The target is the CST complex subunit Ten1 from Pleosporales.

Target sequence: MSGPVPSTLVLLSDLPQCAPGSKVRFLGCVDEYLVKTATLRLTHNHPVSASPVVANLDIEHVLERAKQRDVDVGTWLNVIGYVQQRKEKGVFVQAVAMWDAGNIDLEVYAKALQARKSAS

Starting minibinder sequence: QNFAELFSKEDKHEIFQEVVEVYGGDREKMPEEMRELFEQFLAFLGLDYDEFANDPDKQAYVEAFKKYLQ

Backbone model:
Amino acid sequence: MSGPVPSTLVLLSDLPQCAPGSKVRFLGCVDEYLVKTATLRLTHNHPVSASPVVANLDIEHVLERAKQRDVDVGTWLNVIGYVQQRKEKGVFVQAVAMWDAGNIDLEVYAKALQARKSAS
Amino acid sequence: QNFAELFSKEDKHEIFQEVVEVYGGDREKMPEEMRELFEQFLAFLGLDYDEFANDPDKQAYVEAFKKYLQ
């Protein structure tokens, strides 16, 4: 009956508008892996933009399950996590789950996500 | 530690919808973790992959899975 809290599917670019403590699901591409702080910097730059939002994803609690590909620059990841409030500027998320999206077609993804947002 | 246990029923329904809409229901396009969840979805519906793959109305299975959540 009871189980994990449902997440809200959002665009990565919407994350700055999500309240701290929100459970979110989003798609992001690994731009950088900061090994010393167990942080992945993720972007979703489709369509291409000059100043994409960067999500700083804390993967400390999911790292044991992670595959090597999950932290490679250029990998598209699905993420479920909680939006964090921090003192520094930026978007911070604590990962609950992350998994490879594979060779995802970004145009198809964008259309599907827009259709779900319109239907809800 | 089970990967599937990280997801609410609602998240699983959304993932199954994504399998159909984004990956075309093609197991070869799905990464390993997503494929594992997908196999659980098929098992809940009593389908093997060939039955699913050859059916042109894959959306009907997503709707059937949604009823499973209730």

All structures and outcomes here come from prediction, not from laboratory measurement.

## L6A and E21I

Binder L6, in the N-terminal loop, rests against target R65 and A97, while binder E21, in helix 1, touches target A112 and forms a salt bridge with R116. With L6A and E21I, computed binding goes down sharply, and the starting design remains the running best. The mutant has no reliably predicted pose. Lost packing, the lost charge pair or both could be responsible.

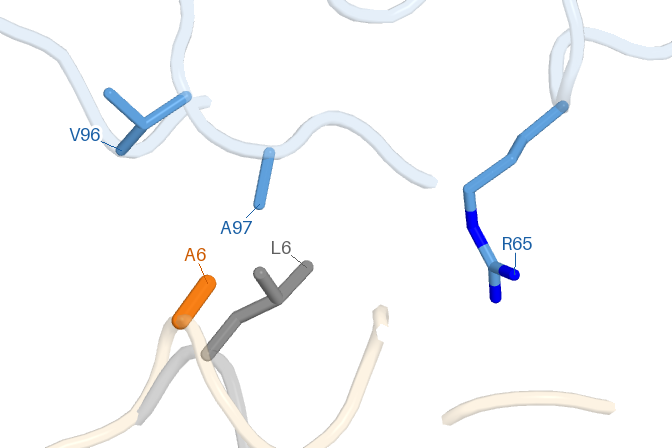
L6A is shown with the old side chain in gray, the new one in orange and target R65, V96 and A97 in blue. Throughout, dashed lines are the polar contacts of just the one model drawn; only those that persist from model to model count as bonds in the text.

## S8N and E18S

S8N changes a binder loop residue lying against target P4 and P6, and E18S removes the helix 1 carboxylate that pairs with target R25. This mutant underperforms in silico. Its placement is uncertain, but serine cannot keep the salt bridge, which may explain part of the drop.

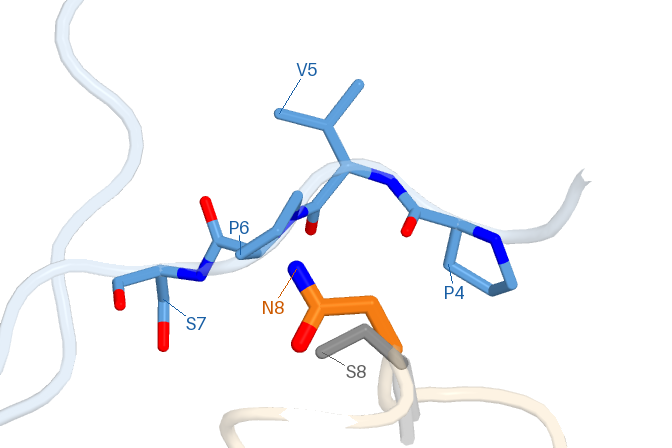
S8N is overlaid on the earlier design's pose, beside target P4, V5, P6 and S7.

## L6D

L6D puts an acid in place of the binder leucine that contacts target R65 and A97. Computed binding goes down, and no dependable pose emerges. Although aspartate could in principle pair with the arginine, this result and the earlier alanine mutant are both consistent with a preference for leucine's nonpolar bulk.

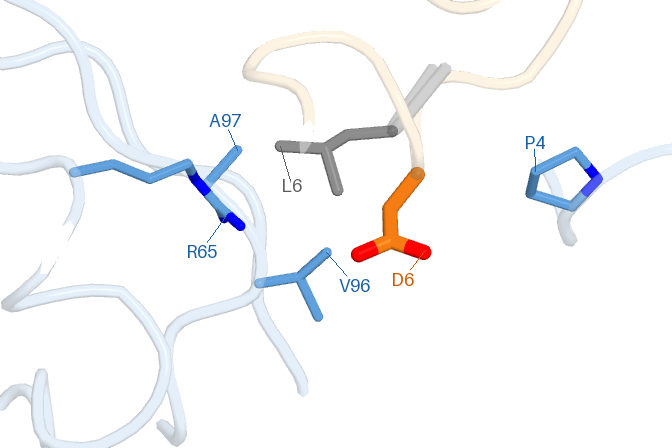
L6D appears with target P4, R65, V96 and A97.

## E18F and V22Y

E18F and V22Y bring two aromatic rings into binder helix 1, where E18 pairs with target R25 and V22 nestles against target I104, V108 and Y109. The mutant underperforms badly in silico and cannot be placed with confidence. Phenylalanine gives up the charge pair, and tyrosine may be too large for the valine's hydrophobic patch, but their effects cannot be separated.

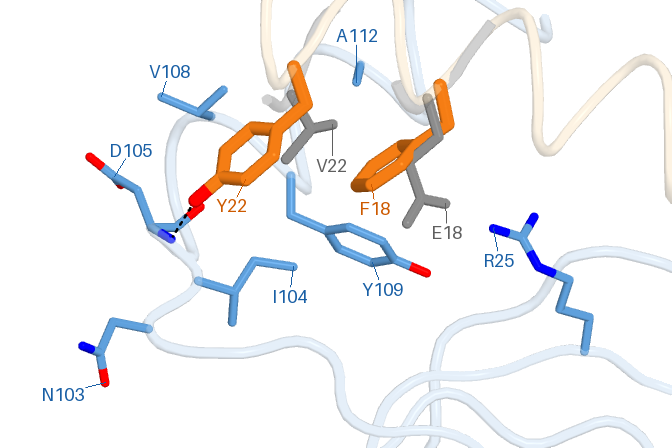
V22Y and E18F are drawn with target residues including R25, I104, V108 and Y109.

## S8G

S8G strips the side chain from the binder serine next to target P4 and P6. Computed binding goes down steeply. There is no trustworthy pose to inspect, though glycine may loosen the loop leading into helix 1. Since the asparagine-containing mutant also falls behind, serine's particular size and hydrogen bonding may suit this spot.

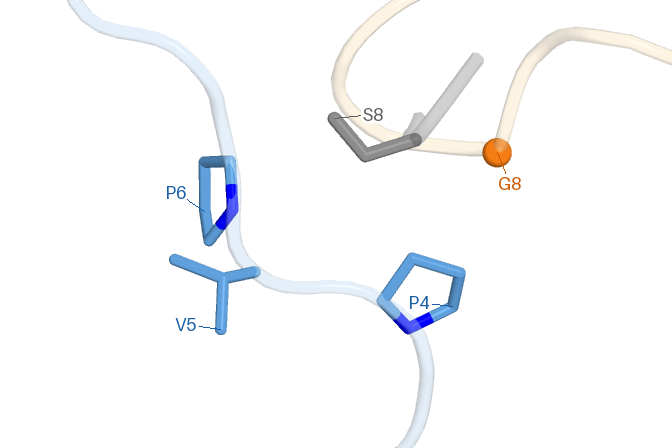
S8G is shown near target P4, V5 and P6.

## A60K

Binder A60 lies in helix 4 and has no stable contact with the target. The A60K mutant outperforms the starting design in silico and becomes the running best. The lysine makes no lasting target contact either, and binder V22 loses its contact with target Y109, so the contacts do not explain the gain. An effect on the binder's fold or overall charge is possible.

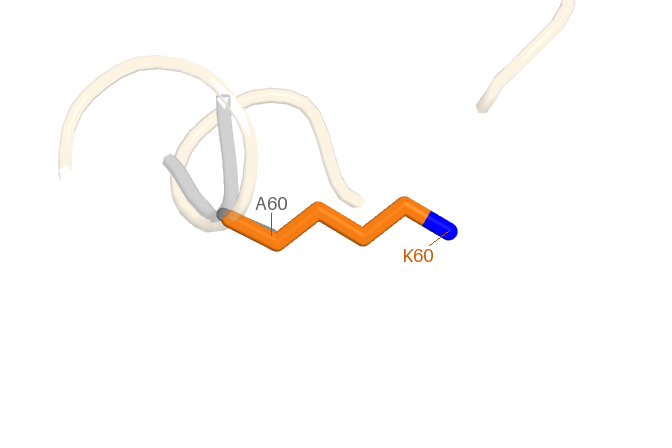
A60K is shown with no target residue close enough to draw.

## E5V and E32D

E5V replaces a binder loop residue that grazes target P4, and E32D shortens the helix 2 acid paired with target K67. Computed binding is essentially unchanged, and neither substitution is kept. The valine still only brushes P4 and the aspartate preserves the salt bridge, which may be why both are tolerated. Binder S8 and V22 pick up contacts with target P4 and Y109, respectively.

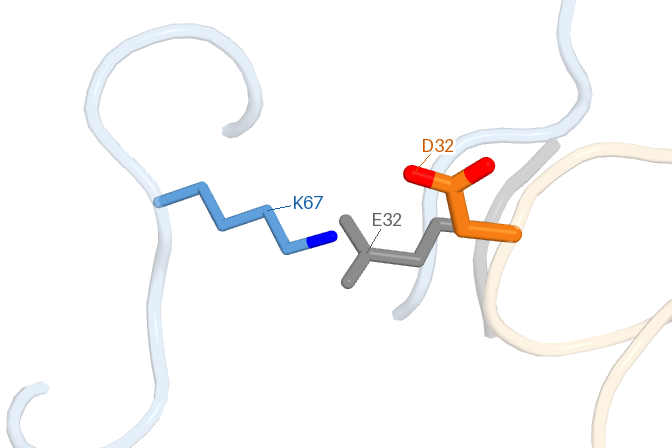
E32D appears beside target K67.

## E10D and E18R

In binder helix 1, E10D shortens a residue lying against target P6, and E18R reverses the charge facing target R25. The result is a large fall in computed binding. No pose is well defined, but repulsion between the two arginines is a plausible cause. The share due to E10D is unknown.

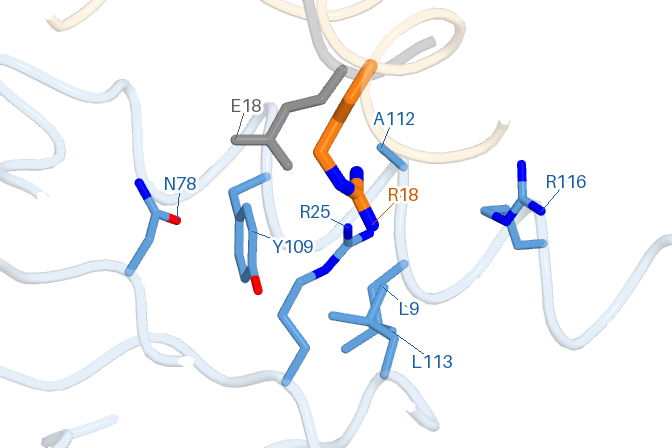
E18R is drawn with target residues including R25, N78, Y109 and R116.

## Q40L and A43S

Q40L and A43S alter two positions in binder helix 2, neither in regular contact with the target. Computed binding goes up, and both join A60K in the running best. The new side chains also stay off the interface, while binder S8 gains contact with target P4 and binder V22 with target Y109. The effect may be indirect, and those contacts alone are a poor explanation, since they also appear with E5V and E32D without benefit.

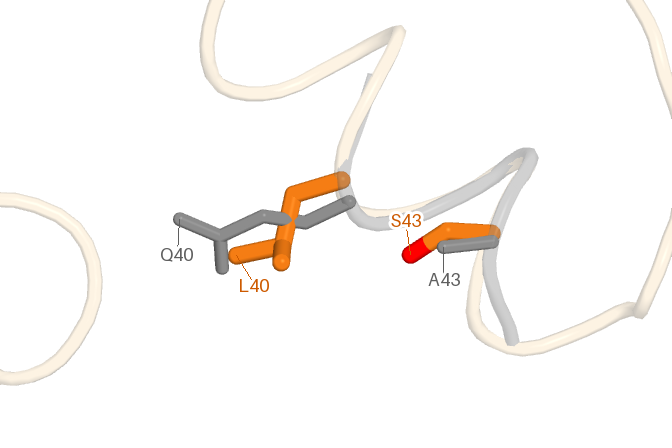
Q40L and A43S are shown with no target residue within drawing range.

## I15E

Binder I15, in helix 1, sits against the ring of target W99, and I15E makes it an acid. In silico, the mutant underperforms the running best by a wide margin. Its binding mode is unresolved. A carboxylate is costly to remove from water and is probably a poor replacement for a hydrocarbon against tryptophan.

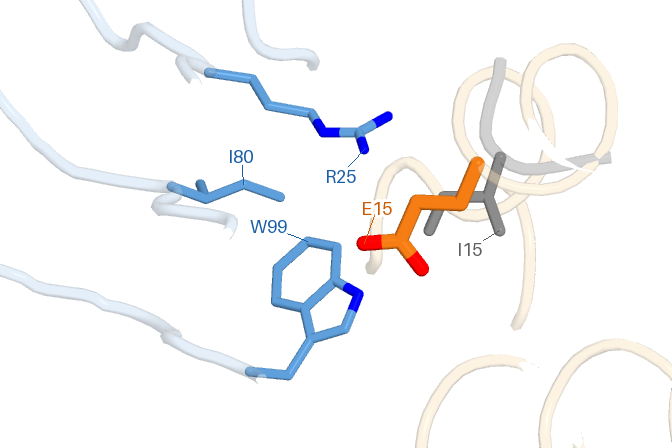
I15E is laid onto the earlier design's pose, with target R25, I80 and W99.

## V19I and E28A

V19I enlarges a binder helix 1 side chain and E28A removes a charge from the following loop, both at positions without persistent target contacts. This mutant outperforms the running best in silico, and both substitutions are carried forward. Neither new residue engages the target, and binder E33 loses its salt bridge with target K67. The contacts do not account for the gain, though better packing within the binder might.

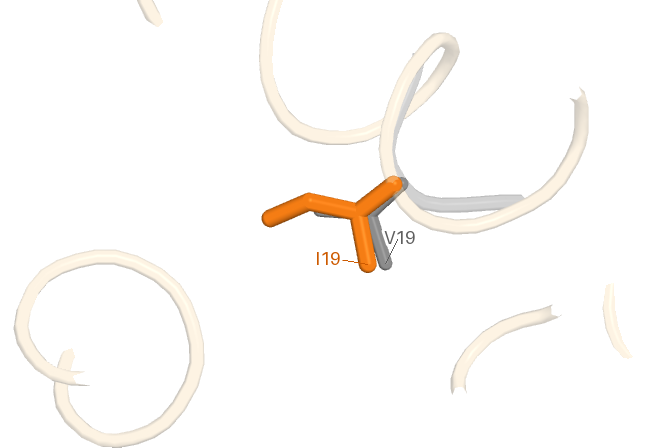
V19I is shown without target residues, as none lies close enough.

## D11E and Y23W

In binder helix 1, D11 hydrogen-bonds to the backbone and side chain of target S7 and touches I80. Binder Y23 hydrogen-bonds to the backbone of target A101 and leans on I104. With D11E and Y23W, computed binding goes down.

Glutamate retains the aspartate's contacts, whereas tryptophan lies against target N103 and I104 without the A101 hydrogen bond. Binder S8 and I15 lose contact with target P4 and W99, respectively, although binder E33 regains target K67. The missing hydrogen bond and a poorer fit of the larger side chains may both contribute.

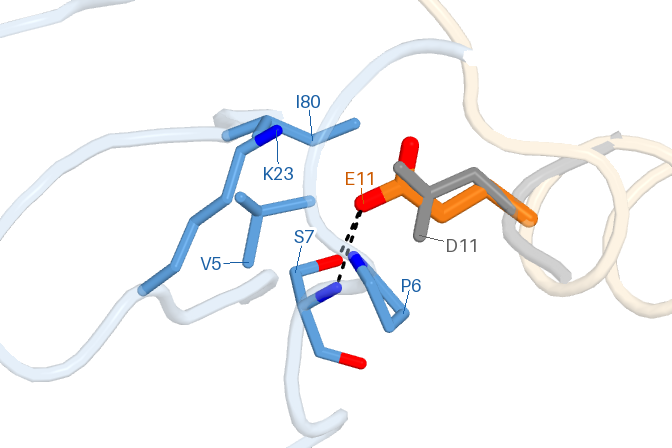
D11E appears with target V5, P6, S7, K23 and I80.

## P31Q and E33H

P31Q replaces a binder loop proline that lies across target D100, A101 and G102. E33H changes a helix 2 glutamate that touches target W99 and sits near the similarly charged D70. The mutant underperforms heavily in silico, with no convincing pose. Any relief of charge repulsion seems to be outweighed by losing the proline, the glutamate's packing or both.

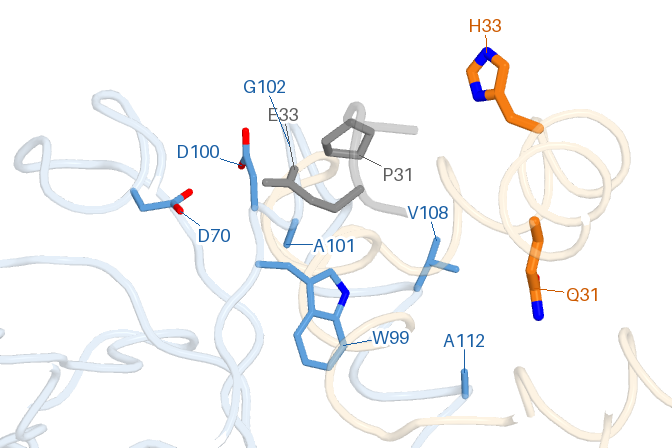
E33H and P31Q are overlaid on the earlier design's pose, near target D70, W99, D100, A101 and G102.

## P31A

P31A changes only the binder proline that meets target D100 to G102. Computed binding goes far down, and the pose is again uncertain. Proline probably supplies both a close-fitting surface and a rigid turn into helix 2, a combination that neither alanine nor glutamine offers.

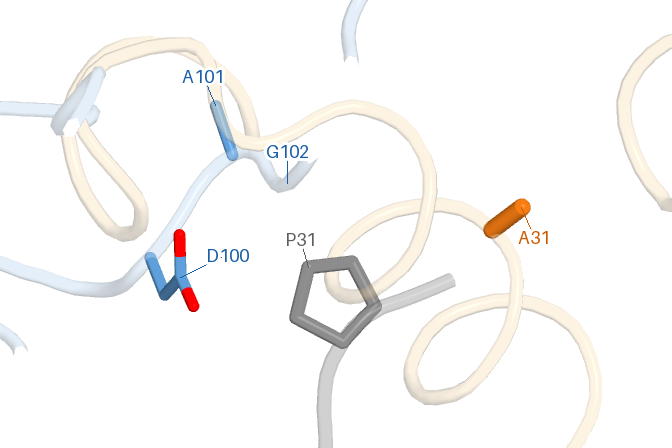
P31A is placed on the earlier design's pose beside target D100, A101 and G102.

## E18R

Here E18R stands alone, replacing the binder's salt-bridge partner for target R25. It underperforms the running best severely in silico and yields no reliable pose. This substitution therefore does not need E10D to cause a large loss, most likely because it turns attraction into repulsion.

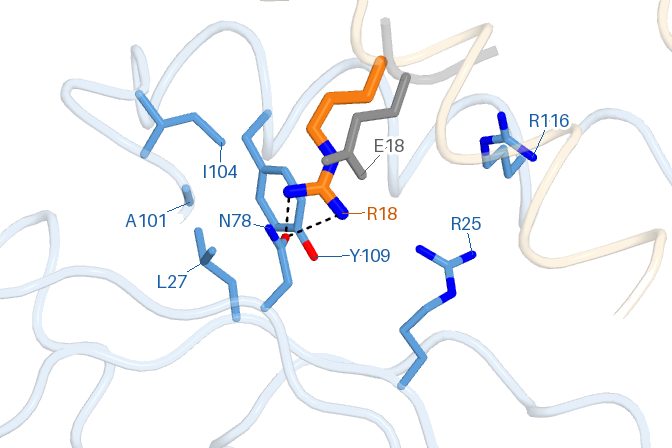
E18R is shown among target residues including R25, L27, N78 and R116.

## E5R and E18L

E5R reverses the charge of a binder loop residue that skims target P4, and E18L puts a hydrocarbon where the acid pairs with target R25. Computed binding goes down by a large amount.

The arginine remains at the fringe of P4, the leucine contacts target R116, and binder E14 takes up a salt bridge with R25. That replacement apparently does not compensate. E5R is not tested alone, but every mutant lacking E18 falls behind, which points to a need for the acid at this position.

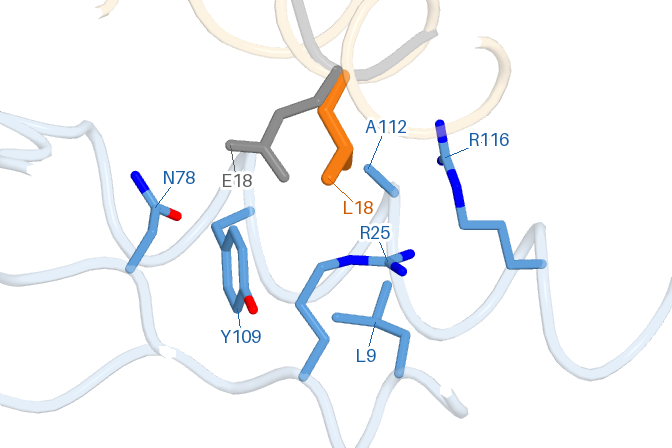
E18L is drawn with target L9, R25, N78, Y109, A112 and R116.

## Q1H and D11F

Q1H changes the binder's first residue, which only brushes target R65, and D11F replaces the aspartate that hydrogen-bonds to target S7 and touches I80. In silico the pair underperforms greatly, leaving the binder without a clear placement. D11F is the likelier cause, since a bulky phenyl ring cannot make those hydrogen bonds, but it is not isolated here.

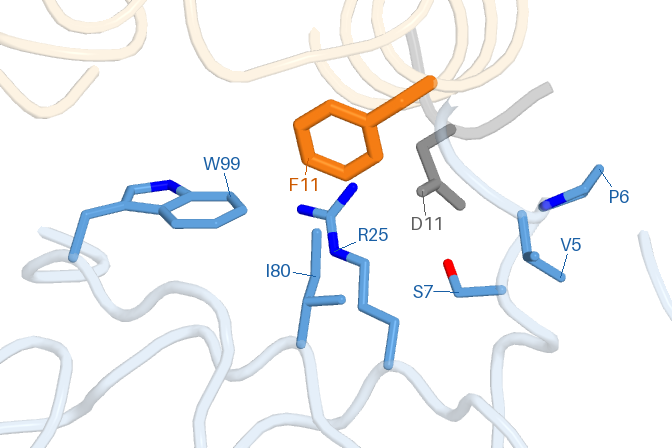
D11F appears with target residues including P6, S7, I80 and W99.

## K60A

K60A restores the original alanine in binder helix 4, where the lysine has no sustained target contact. Computed binding goes down, so the running best keeps K60. Alanine is likewise off the interface. The reversal supports the earlier preference for lysine, though the contacts still offer no reason for it.

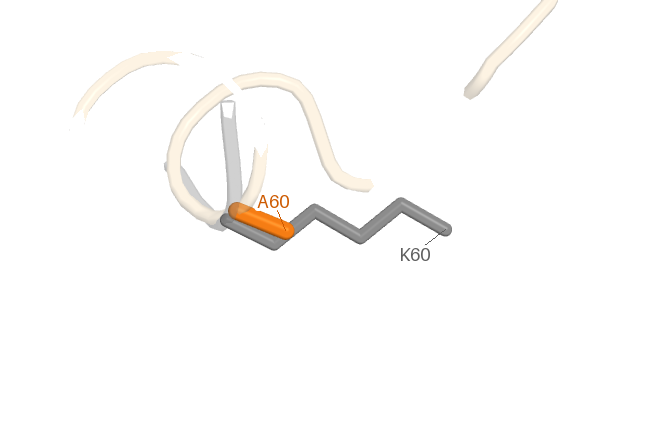
K60A is shown with no target residue near enough to include.

## E32Q and M34S

In binder helix 2, E32Q neutralizes an acid that now only grazes target K67, and M34S shrinks a residue resting on target W99. The mutant performs about as well as the running best in silico and is not adopted.

Glutamine hydrogen-bonds to K67, while serine just reaches target W99 and D100. Binder E33 recovers its salt bridge with K67, and binder S8 loses target P4. Either the methionine contributes little or the new polar contacts offset its loss.

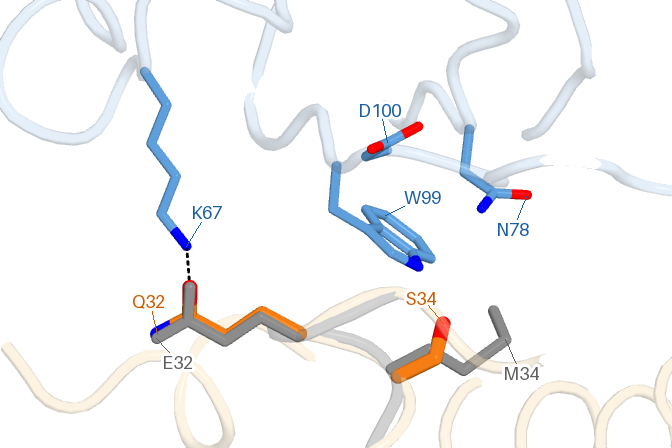
M34S and E32Q are drawn with target K67, N78, W99 and D100.

## The final design

The best design overall carries V19I, E28A, Q40L, A43S and A60K. It far outperforms the starting design in silico, and its interface is predicted with confidence, although none of these substitutions makes a stable target contact.

Final sequence: QNFAELFSKEDKHEIFQEIVEVYGGDRAKMPEEMRELFELFLSFLGLDYDEFANDPDKQKYVEAFKKYLQ

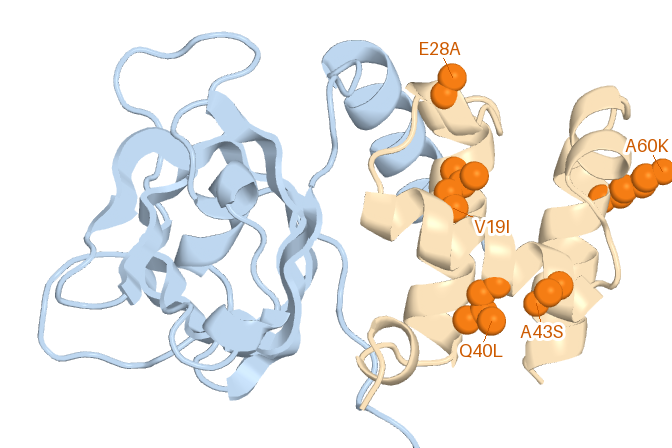
The whole final complex is shown with the target in pale blue, the binder in pale orange and side chains that differ from the start as orange spheres.

## What the predictions favor

Against Ten1, the predictions favor an acid at binder position 18 facing target R25, a hydrophobic side chain at 15 against target W99, proline at 31 across target D100 to G102, and serine at 8 beside target P4 and P6. Single substitutions support each of these. Leucine is also preferred to aspartate at binder position 6 in the starting design, although it is not among the final contacts.

Paired substitutions suggest, less firmly, keeping a short acid at binder position 11 for target S7, a compact hydrophobic residue at 22 for target I104, V108 and Y109, and tyrosine at 23 for the backbone of target A101. Binder F3 and F7 also cover target W99, and binder E14 pairs with target R116, but these are untested. Binder positions 5, 32 and 34 accept some change.

The changes to avoid are removing or reversing the charge at binder position 18, putting an acid at 15 or glycine at 8, replacing P31, and probably enlarging 11, 22 or 23. Computed binding goes up here when those contact residues are preserved and the substitutions fall elsewhere in the binder, with lysine at 60 the clearest case.